Improving a small protein binder for a 3H domain protein, one design at a time

The target is a 3H domain protein from the bacterium Acidaminococcus, and the sequence used here may be only one domain of it. Its chain reads: MDGHTRRENLRQRLQGAKTPISGAVLAAAFQVSRQVIVQDIALLRAQDVPVISTNRGYLILGEACRVHRFKVRHDLSRMEEELNIFVDAGATVRNVTIDHPVYGTLEGKLNLSSRRDVQRFMKAIRAHPEAPLSNIAGGVHYHTVEAPSREALNEIKEALEAAGFLVK

The binding site combines a nonpolar patch with a more polar edge. The target's Met79, Val96, Leu110, Phe121, Ala124, Ile125, Leu133 and Ile136 offer greasy surface. Nearby lie Tyr103, an exposed aromatic ring, and a strand running from Thr105 to Lys109, whose backbone can pair with a strand from a partner. Glu107, Lys109, His128 and Glu130 add charge or polarity.

The binder is a minibinder of 82 residues, and the starting sequence is: DNFWVYAFLWYLDLDEDFNFRSEEDLIRNLLDALMRDDSGIESASAERLSDGSYRIEIRHRDRYYTFYVTFDGGTITIDPEQ

Backbone model:
Amino acid sequence: MDGHTRRENLRQRLQGAKTPISGAVLAAAFQVSRQVIVQDIALLRAQDVPVISTNRGYLILGEACRVHRFKVRHDLSRMEEELNIFVDAGATVRNVTIDHPVYGTLEGKLNLSSRRDVQRFMKAIRAHPEAPLSNIAGGVHYHTVEAPSREALNEIKEALEAAGFLVK
Amino acid sequence: DNFWVYAFLWYLDLDEDFNFRSEEDLIRNLLDALMRDDSGIESASAERLSDGSYRIEIRHRDRYYTFYVTFDGGTITIDPEQ
């Protein structure tokens, strides 16, 4: 796992946490030294991620706690179900991304905020059966999601896990 | 609303033999792929903007769609808004 990917995963773990996470726990989880975790936190802070240090560990406060990048996988038949999990929690699906072996990161900006948005998107997808979305729908992809609260993000995570969409 | 964003991603993901030599080549190949499809696209064009991004215009069933493609450090972003 390269440093950029590790720092993004670190940020997402802190965003999902209800309580501070110690540097020791983070170091064990990412199989790096505590010094590497300290460096990663410093780099996140330099990028304006509001990481707070406490005597019990690290946590993220404020607006950054409302944004999370979910890694998901599902077949095409369940795409609408997945997207509705996000919008039903009051969240906005900002994008979809795919890690492509040749092109790098492919990002499509979506901005879906409601069942109406999702239905319009699905109607358009279904109107073009000659362009199946099997790699996107059946393969691993990511959504960056903005939610009204940290509680909403946790509800989304639990719903994605229960439905079998979440990848780890 | 955002179908063309998703279709662009789909066409990029499908072409495992697609080796672009330049951003212009990638854009041209994607437009060609869209026009070859029986999707009902009547015209498709691209304009490179001063910031290096590409504005894509598609006419489909008498409606016009505009979206933007940017290339930034190993990320290709497709955006319905500039």

In the starting model, the binder's first helix covers the greasy patch with Phe3, Tyr6, Leu9, Trp10 and Leu12. Its last strand, around Ile76 and Ile78, pairs with the target strand, and Asp79 forms a salt bridge with the target's Lys109. All structures and binding effects described here are computed predictions, not laboratory measurements. Each design below changes the parent sequence, meaning the best design so far, and replaces it only if its predicted binding is better.

The first design carries Ser39→Arg/Ile78→Val. It shows a predicted gain and becomes the parent sequence. Ile78 sits on the last strand, where its backbone pairs with the target's Glu107 and Lys109, and Val78 keeps that pairing. Ser39, in a loop, lies at the margin of His128 and Glu130; Arg39 stays near Glu130 only. Arginine's positive charge may suit that acidic neighbor, but the two swaps arrive together, so neither can claim the gain.

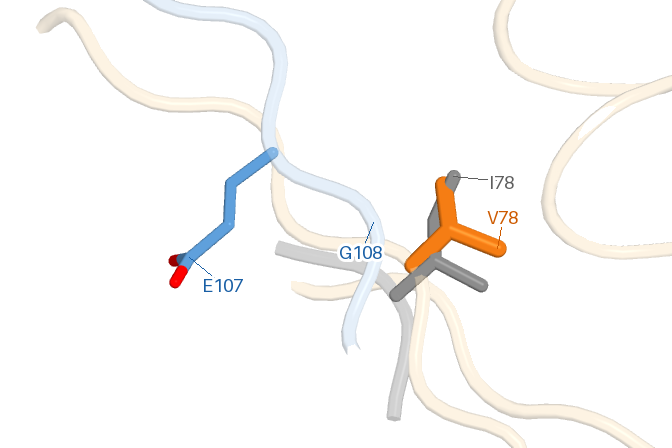
Close-up of Ile78→Val, with the old side chain in gray, the new one in orange and the target's Glu107 and Gly108 in blue. Here and below, any dashes link polar atoms that lie close in one sampled model; some don't hold up in repeat predictions, and the text doesn't count them.

The second design carries Phe20→Ile/Gly40→Ser. Its predicted binding is about level with the parent sequence, which therefore stays as it was. Phe20, in a loop, rests against the target's Tyr103, while Ile20 makes only marginal contact there. Ser40 loses even the slight contact Gly40 has with Glu130. Isoleucine lacks an aromatic ring to set against Tyr103, yet the prediction hardly moves, which suggests that this contact contributes little.

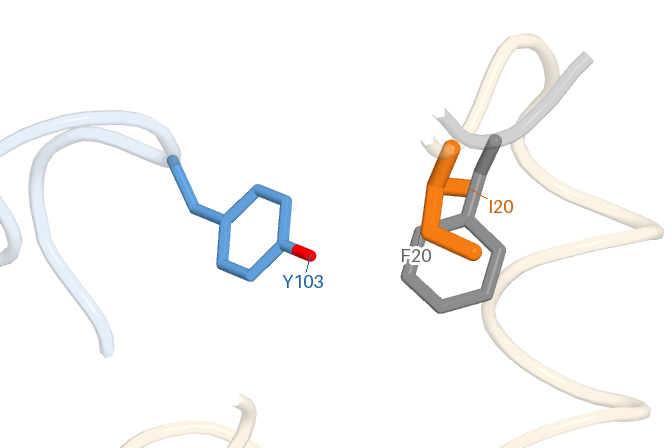
Close-up of Phe20→Ile beside the target's Tyr103.

The third design carries Ala7→Met, on the first helix. This is a predicted gain, and Met7 is carried forward. Ala7 has no lasting contact with the target, whereas Met7 reaches the target's Pro132. Tyr6 also gains contact with Ile136, and Leu12 with Tyr103. A likely reason is size: methionine's longer nonpolar side chain can cover surface that alanine is too short to meet.

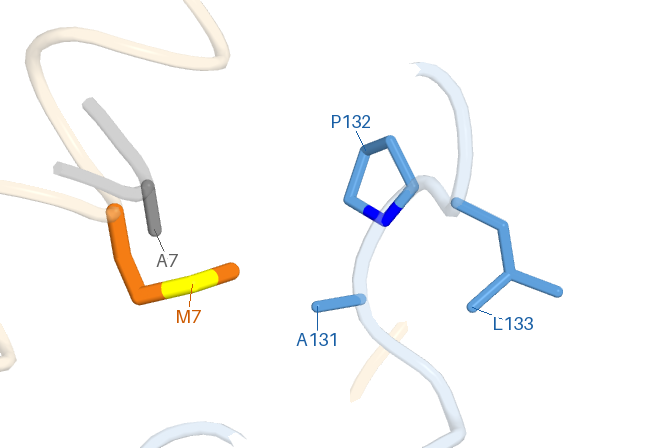
Close-up of Ala7→Met near the target's Ala131, Pro132 and Leu133.

The fourth design carries Tyr11→Asp, again on the first helix. The predicted loss is large, and Tyr11 stays. In the parent sequence Tyr11 has no steady contact with the target, so its contacts do not explain the size of the drop. With Asp11 the model no longer places the binder reliably, leaving no new contacts to read. Swapping a large aromatic side chain for a small, charged one may be costly in itself, but how is not visible here.

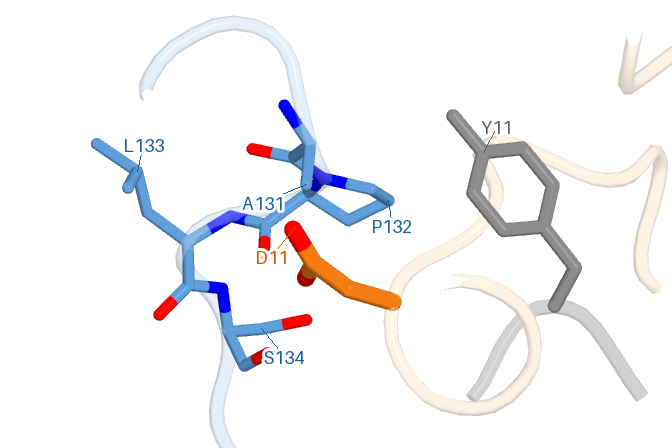
Close-up of Tyr11→Asp, with the variant laid onto the earlier design's pose, near the target's Ala131, Pro132, Leu133 and Ser134.

The fifth design carries Asn2→Ser/Leu14→Gln/Ile76→Leu. Its predicted binding is about unchanged, and none of the three swaps is kept. Asn2's side chain hydrogen-bonds to the backbone of the target's Leu110; Ser2 loses that bond but still rests on Leu110 and Phe121. Leu14 only grazes Ser134, and Gln14 has no lasting contact. Leu76 keeps the strand pairing with Thr105 and Glu107 and the contact with Leu106, but gives up Tyr103. Elsewhere Tyr6 gains a hydrogen bond to Asn135 and Trp10 loses contact with Ser134. Gains and losses may be offsetting one another, though this design alone cannot say which swap does what.

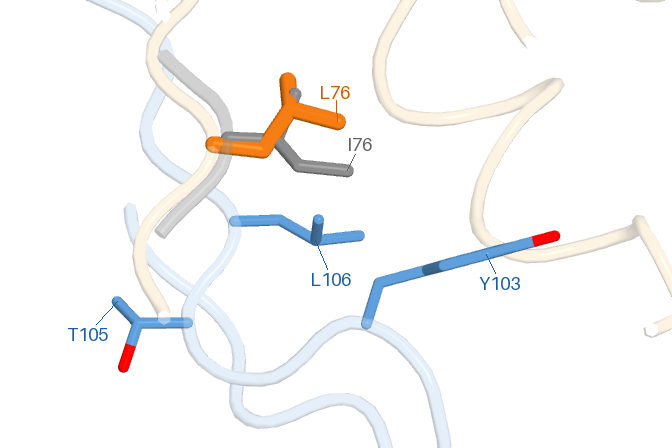
Close-up of Ile76→Leu near the target's Tyr103, Thr105 and Leu106.

The sixth design carries Val5→Ile, on the first helix. It brings a predicted loss, so Val5 remains. Val5 sits against the target's Gly108; Ile5 touches Gly108 and Leu110 as well. In the same model, Asn2 loses its hydrogen bond to the backbone of Leu110. The larger side chain may crowd this spot, so that added greasy contact does not pay for what is disturbed beside it.

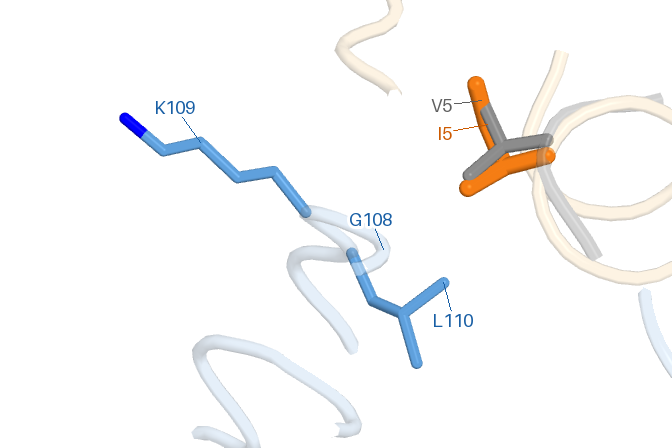
Close-up of Val5→Ile near the target's Gly108, Lys109 and Leu110.

The seventh design carries Val78→Gln/Asp79→His, both on the last strand. The predicted loss is large, and the parent sequence is unchanged. Val78 pairs through its backbone with Glu107 and Lys109, and Asp79 holds Lys109 in a salt bridge. The variant's model is too uncertain to show what replaces these contacts. Losing aspartate's negative charge opposite a lysine is a plausible part of the cost, but the swaps are not tested apart.

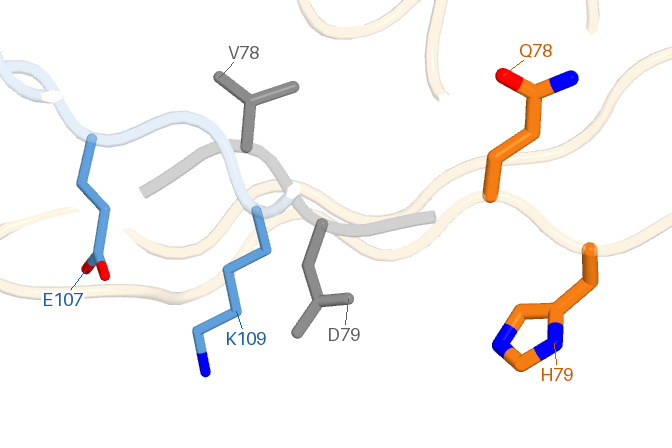
Close-up of Val78→Gln and Asp79→His, with the variant laid onto the earlier design's pose, near the target's Glu107 and Lys109.

The eighth design carries Phe18→Trp, in the loop after the first helix. The prediction barely distinguishes it from the parent sequence, and Phe18 stays. Phe18 touches the target's His100, Val102 and Tyr103. Trp18 keeps only Tyr103, though its backbone now hydrogen-bonds to that residue, and Asp15 loses its own contact with Tyr103. Both side chains are large and aromatic, which may be why one can stand in for the other.

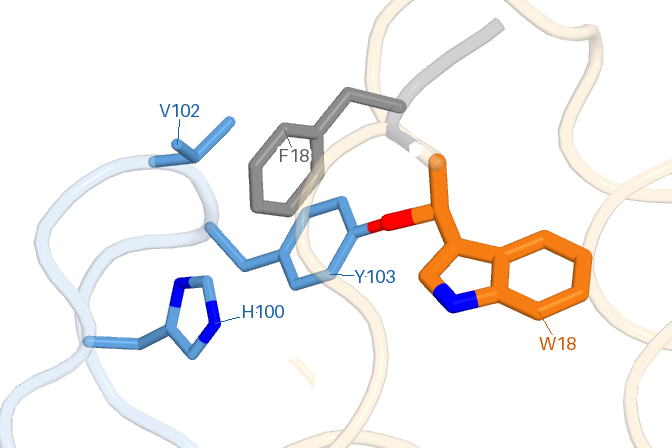
Close-up of Phe18→Trp near the target's His100, Val102 and Tyr103.

The ninth design carries Asn2→Leu/Thr77→Tyr. It suffers a large predicted loss and is not carried forward. Leu2 still rests on Leu110 and Phe121 but cannot make Asn2's side-chain hydrogen bond. Thr77, on the last strand, hydrogen-bonds to Glu107 and touches Lys109; Tyr77 keeps only contact with Glu107. The salt bridge between Asp79 and Lys109 disappears too, as does Trp10's contact with Pro132. Tyrosine's bulk may disturb the strand's polar contacts, but the share of each swap remains unknown.

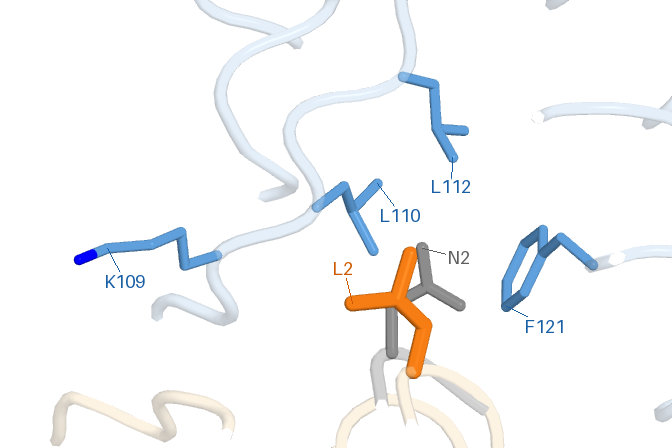
Close-up of Asn2→Leu near the target's Lys109, Leu110, Leu112 and Phe121.

The tenth design carries Leu12→Val/Phe18→Met/Asp38→Pro. Here too the predicted loss is large, and all three parent residues stay. Val12 keeps Leu12's contacts with Tyr103 and Leu106. Met18 touches Pro101 and Val102 but no longer Tyr103, and Asp15 loses Tyr103 as well. Pro38 removes a negative charge that sits close to the target's Glu130, which might have been expected to help. Losing the aromatic ring at position 18 may matter, yet these contacts do not clearly account for so large a drop.

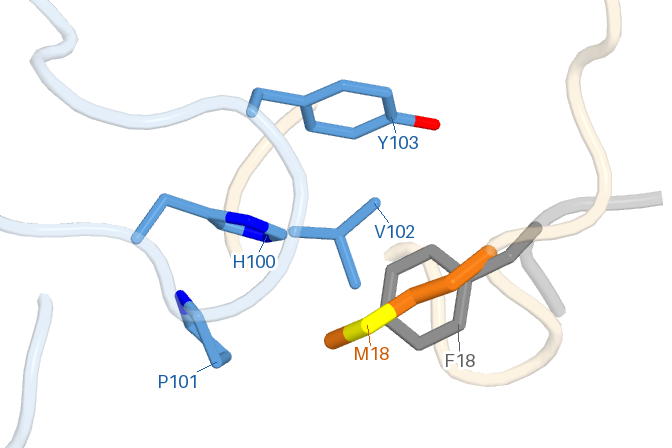
Close-up of Phe18→Met near the target's His100, Pro101, Val102 and Tyr103.

The eleventh design carries Phe3→Tyr/Asp79→Lys. Predicted binding falls sharply, and the parent sequence holds. Phe3, near the start of the first helix, nestles among the target's Ala124, Ile125 and His128, while Asp79 pairs with Lys109. No dependable model of the variant emerges. Lys79 would set positive charge against positive charge at Lys109, a likely penalty, but the swap at Phe3 could also contribute.

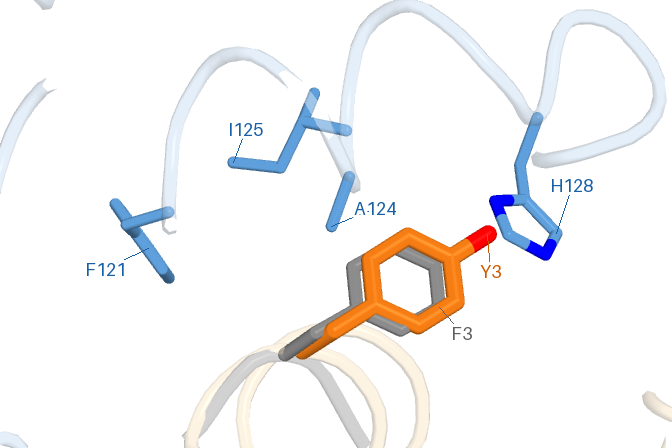
Close-up of Phe3→Tyr, with the variant laid onto the earlier design's pose, near the target's Phe121, Ala124, Ile125 and His128.

The twelfth design carries Phe3→Gln/Leu26→Phe/Ile76→Phe. This is another large predicted loss, and nothing is carried forward. Phe3 covers Ala124, Ile125 and His128; Leu26, on the second helix, touches Tyr103; Ile76 meets Tyr103 and Leu106 while its backbone pairs with the target strand. The variant's placement is too doubtful to compare. Polar glutamine is a poor substitute for phenylalanine on a largely nonpolar patch, but the three effects cannot be separated.

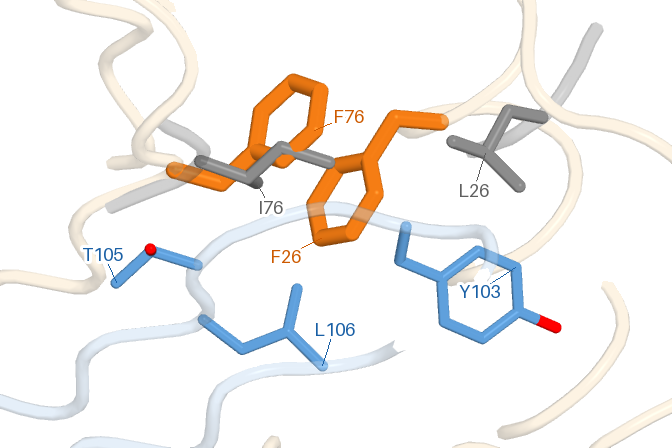
Close-up of Ile76→Phe and Leu26→Phe near the target's Tyr103, Thr105 and Leu106.

The thirteenth design carries Ile76→Leu by itself. It gives a predicted loss, and Ile76 stays. As in the earlier triple swap, Leu76 keeps the backbone pairing and Leu106 but loses Tyr103, and Trp10 lets go of Ser134. The difference in side-chain shape is probably enough to cost the Tyr103 contact. It also suggests that something else in the triple swap made up for Leu76.

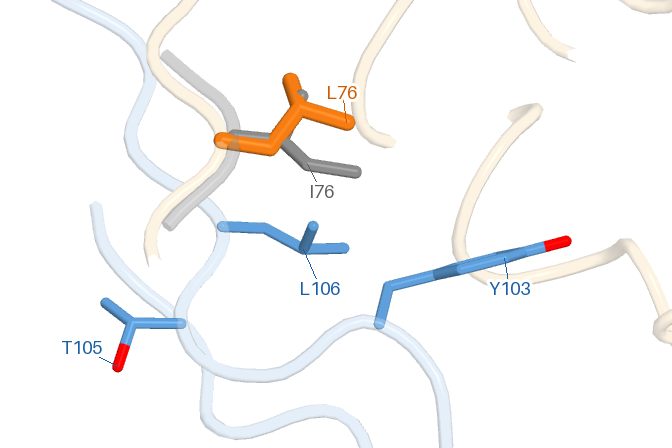
Close-up of the single swap Ile76→Leu near the target's Tyr103, Thr105 and Leu106.

The fourteenth design carries Leu14→Glu, at the end of the first helix. It earns a predicted gain, and Glu14 joins the parent sequence. Glu14 grazes Ser134 just as Leu14 does, so its own contacts explain little. Around it, Tyr6 gains a hydrogen bond to Asn135 while Trp10 loses contact with Ser134. A charged side chain may simply suit this polar margin better than a greasy one.

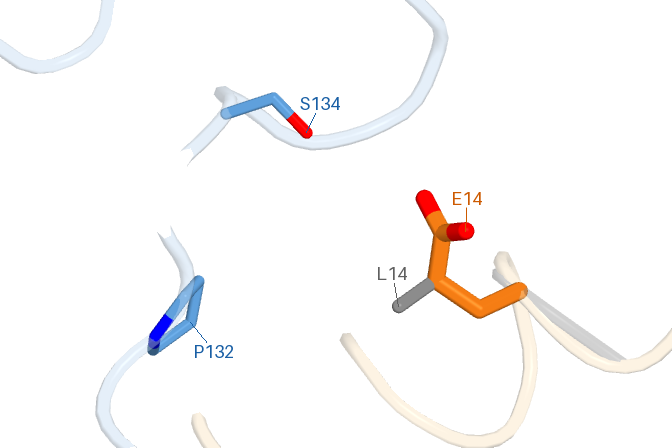
Close-up of Leu14→Glu near the target's Pro132 and Ser134.

The fifteenth design carries Asn2→Pro/Trp10→Ala/Asp13→Ser, all on the first helix. It yields a predicted gain, and all three swaps are kept. Pro2 gives up the side-chain hydrogen bond to Leu110's backbone but touches Leu110, Leu112 and Phe121. Ala10 keeps Pro132 while losing Ile136 and a hydrogen bond to Ser134's backbone. Asp13 gives up its contacts with Ile98, Ile136 and Ala137; at Ser13 the backbone hydrogen-bonds to His100 and Asn135. Tyr6 loses its bond to Asn135 but gains Val96, Leu110 and Leu133. The smaller side chain at position 10 may leave Tyr6 more room, though the gain belongs to the set.

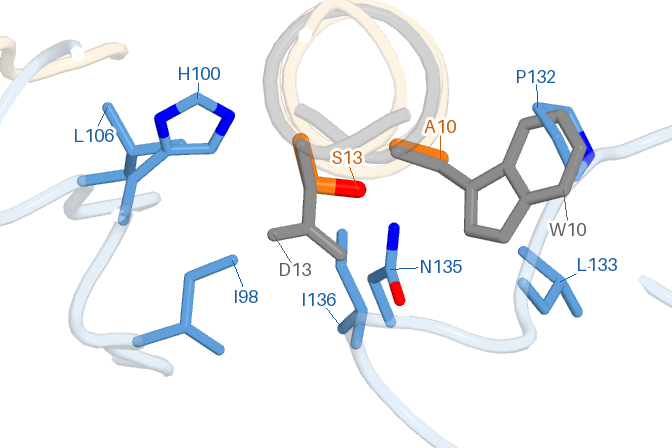
Close-up of Asp13→Ser and Trp10→Ala near the target's Ile98, His100, Leu106, Pro132, Leu133, Asn135 and Ile136.

This last design is the best overall, with a large predicted gain over the starting sequence and a confidently modelled interface. It combines Asn2→Pro, Ala7→Met, Trp10→Ala, Asp13→Ser, Leu14→Glu, Ser39→Arg and Ile78→Val, and its full sequence is: DPFWVYMFLAYLSEDEDFNFRSEEDLIRNLLDALMRDDRGIESASAERLSDGSYRIEIRHRDRYYTFYVTFDGGTITVDPEQ

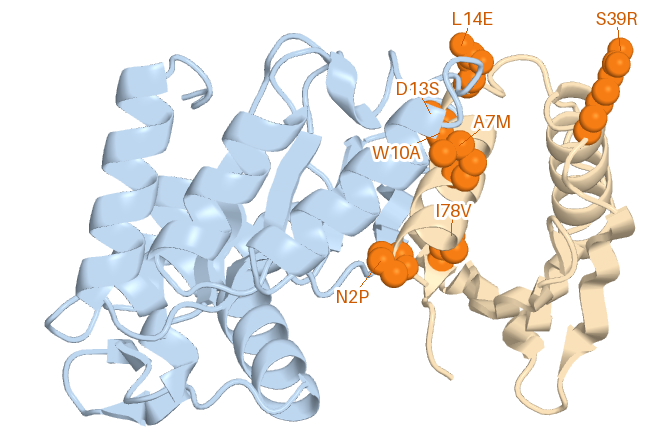
The whole final complex, with the target in pale blue, the binder in pale orange and the side chains that differ from the start shown as orange spheres.

What does this target want from a binder? The predictions favor a first helix that sets nonpolar and aromatic side chains on the greasy patch. Phe3 covers Ala124, Ile125 and His128, and both designs that replace it fare far worse, though always with other swaps present. Tyr6 reaches furthest across the patch, and Leu9 and Leu12 extend the cover toward Leu106. At position 5, valine is preferred to the bulkier isoleucine. At position 7, methionine is preferred to alanine. Tyr11 is best kept, and aspartate avoided there, even though the contacts do not show why.

Along the last strand, the predictions favor keeping the backbone pairing with Thr105, Glu107 and Lys109. Isoleucine suits position 76 better than leucine. Thr77 and Asp79 give Glu107 and Lys109 polar or charged partners; every design that changes either residue loses heavily, but never through that swap alone. A positive charge facing Lys109 is a sensible thing to avoid.

The edges are more forgiving. Position 18 accepts phenylalanine or tryptophan, while methionine appears only in a failing combination. Position 20 seems to tolerate isoleucine. Glutamate is favored at position 14. Proline, alanine and serine at positions 2, 10 and 13 are favored as a set, so their separate worth remains open.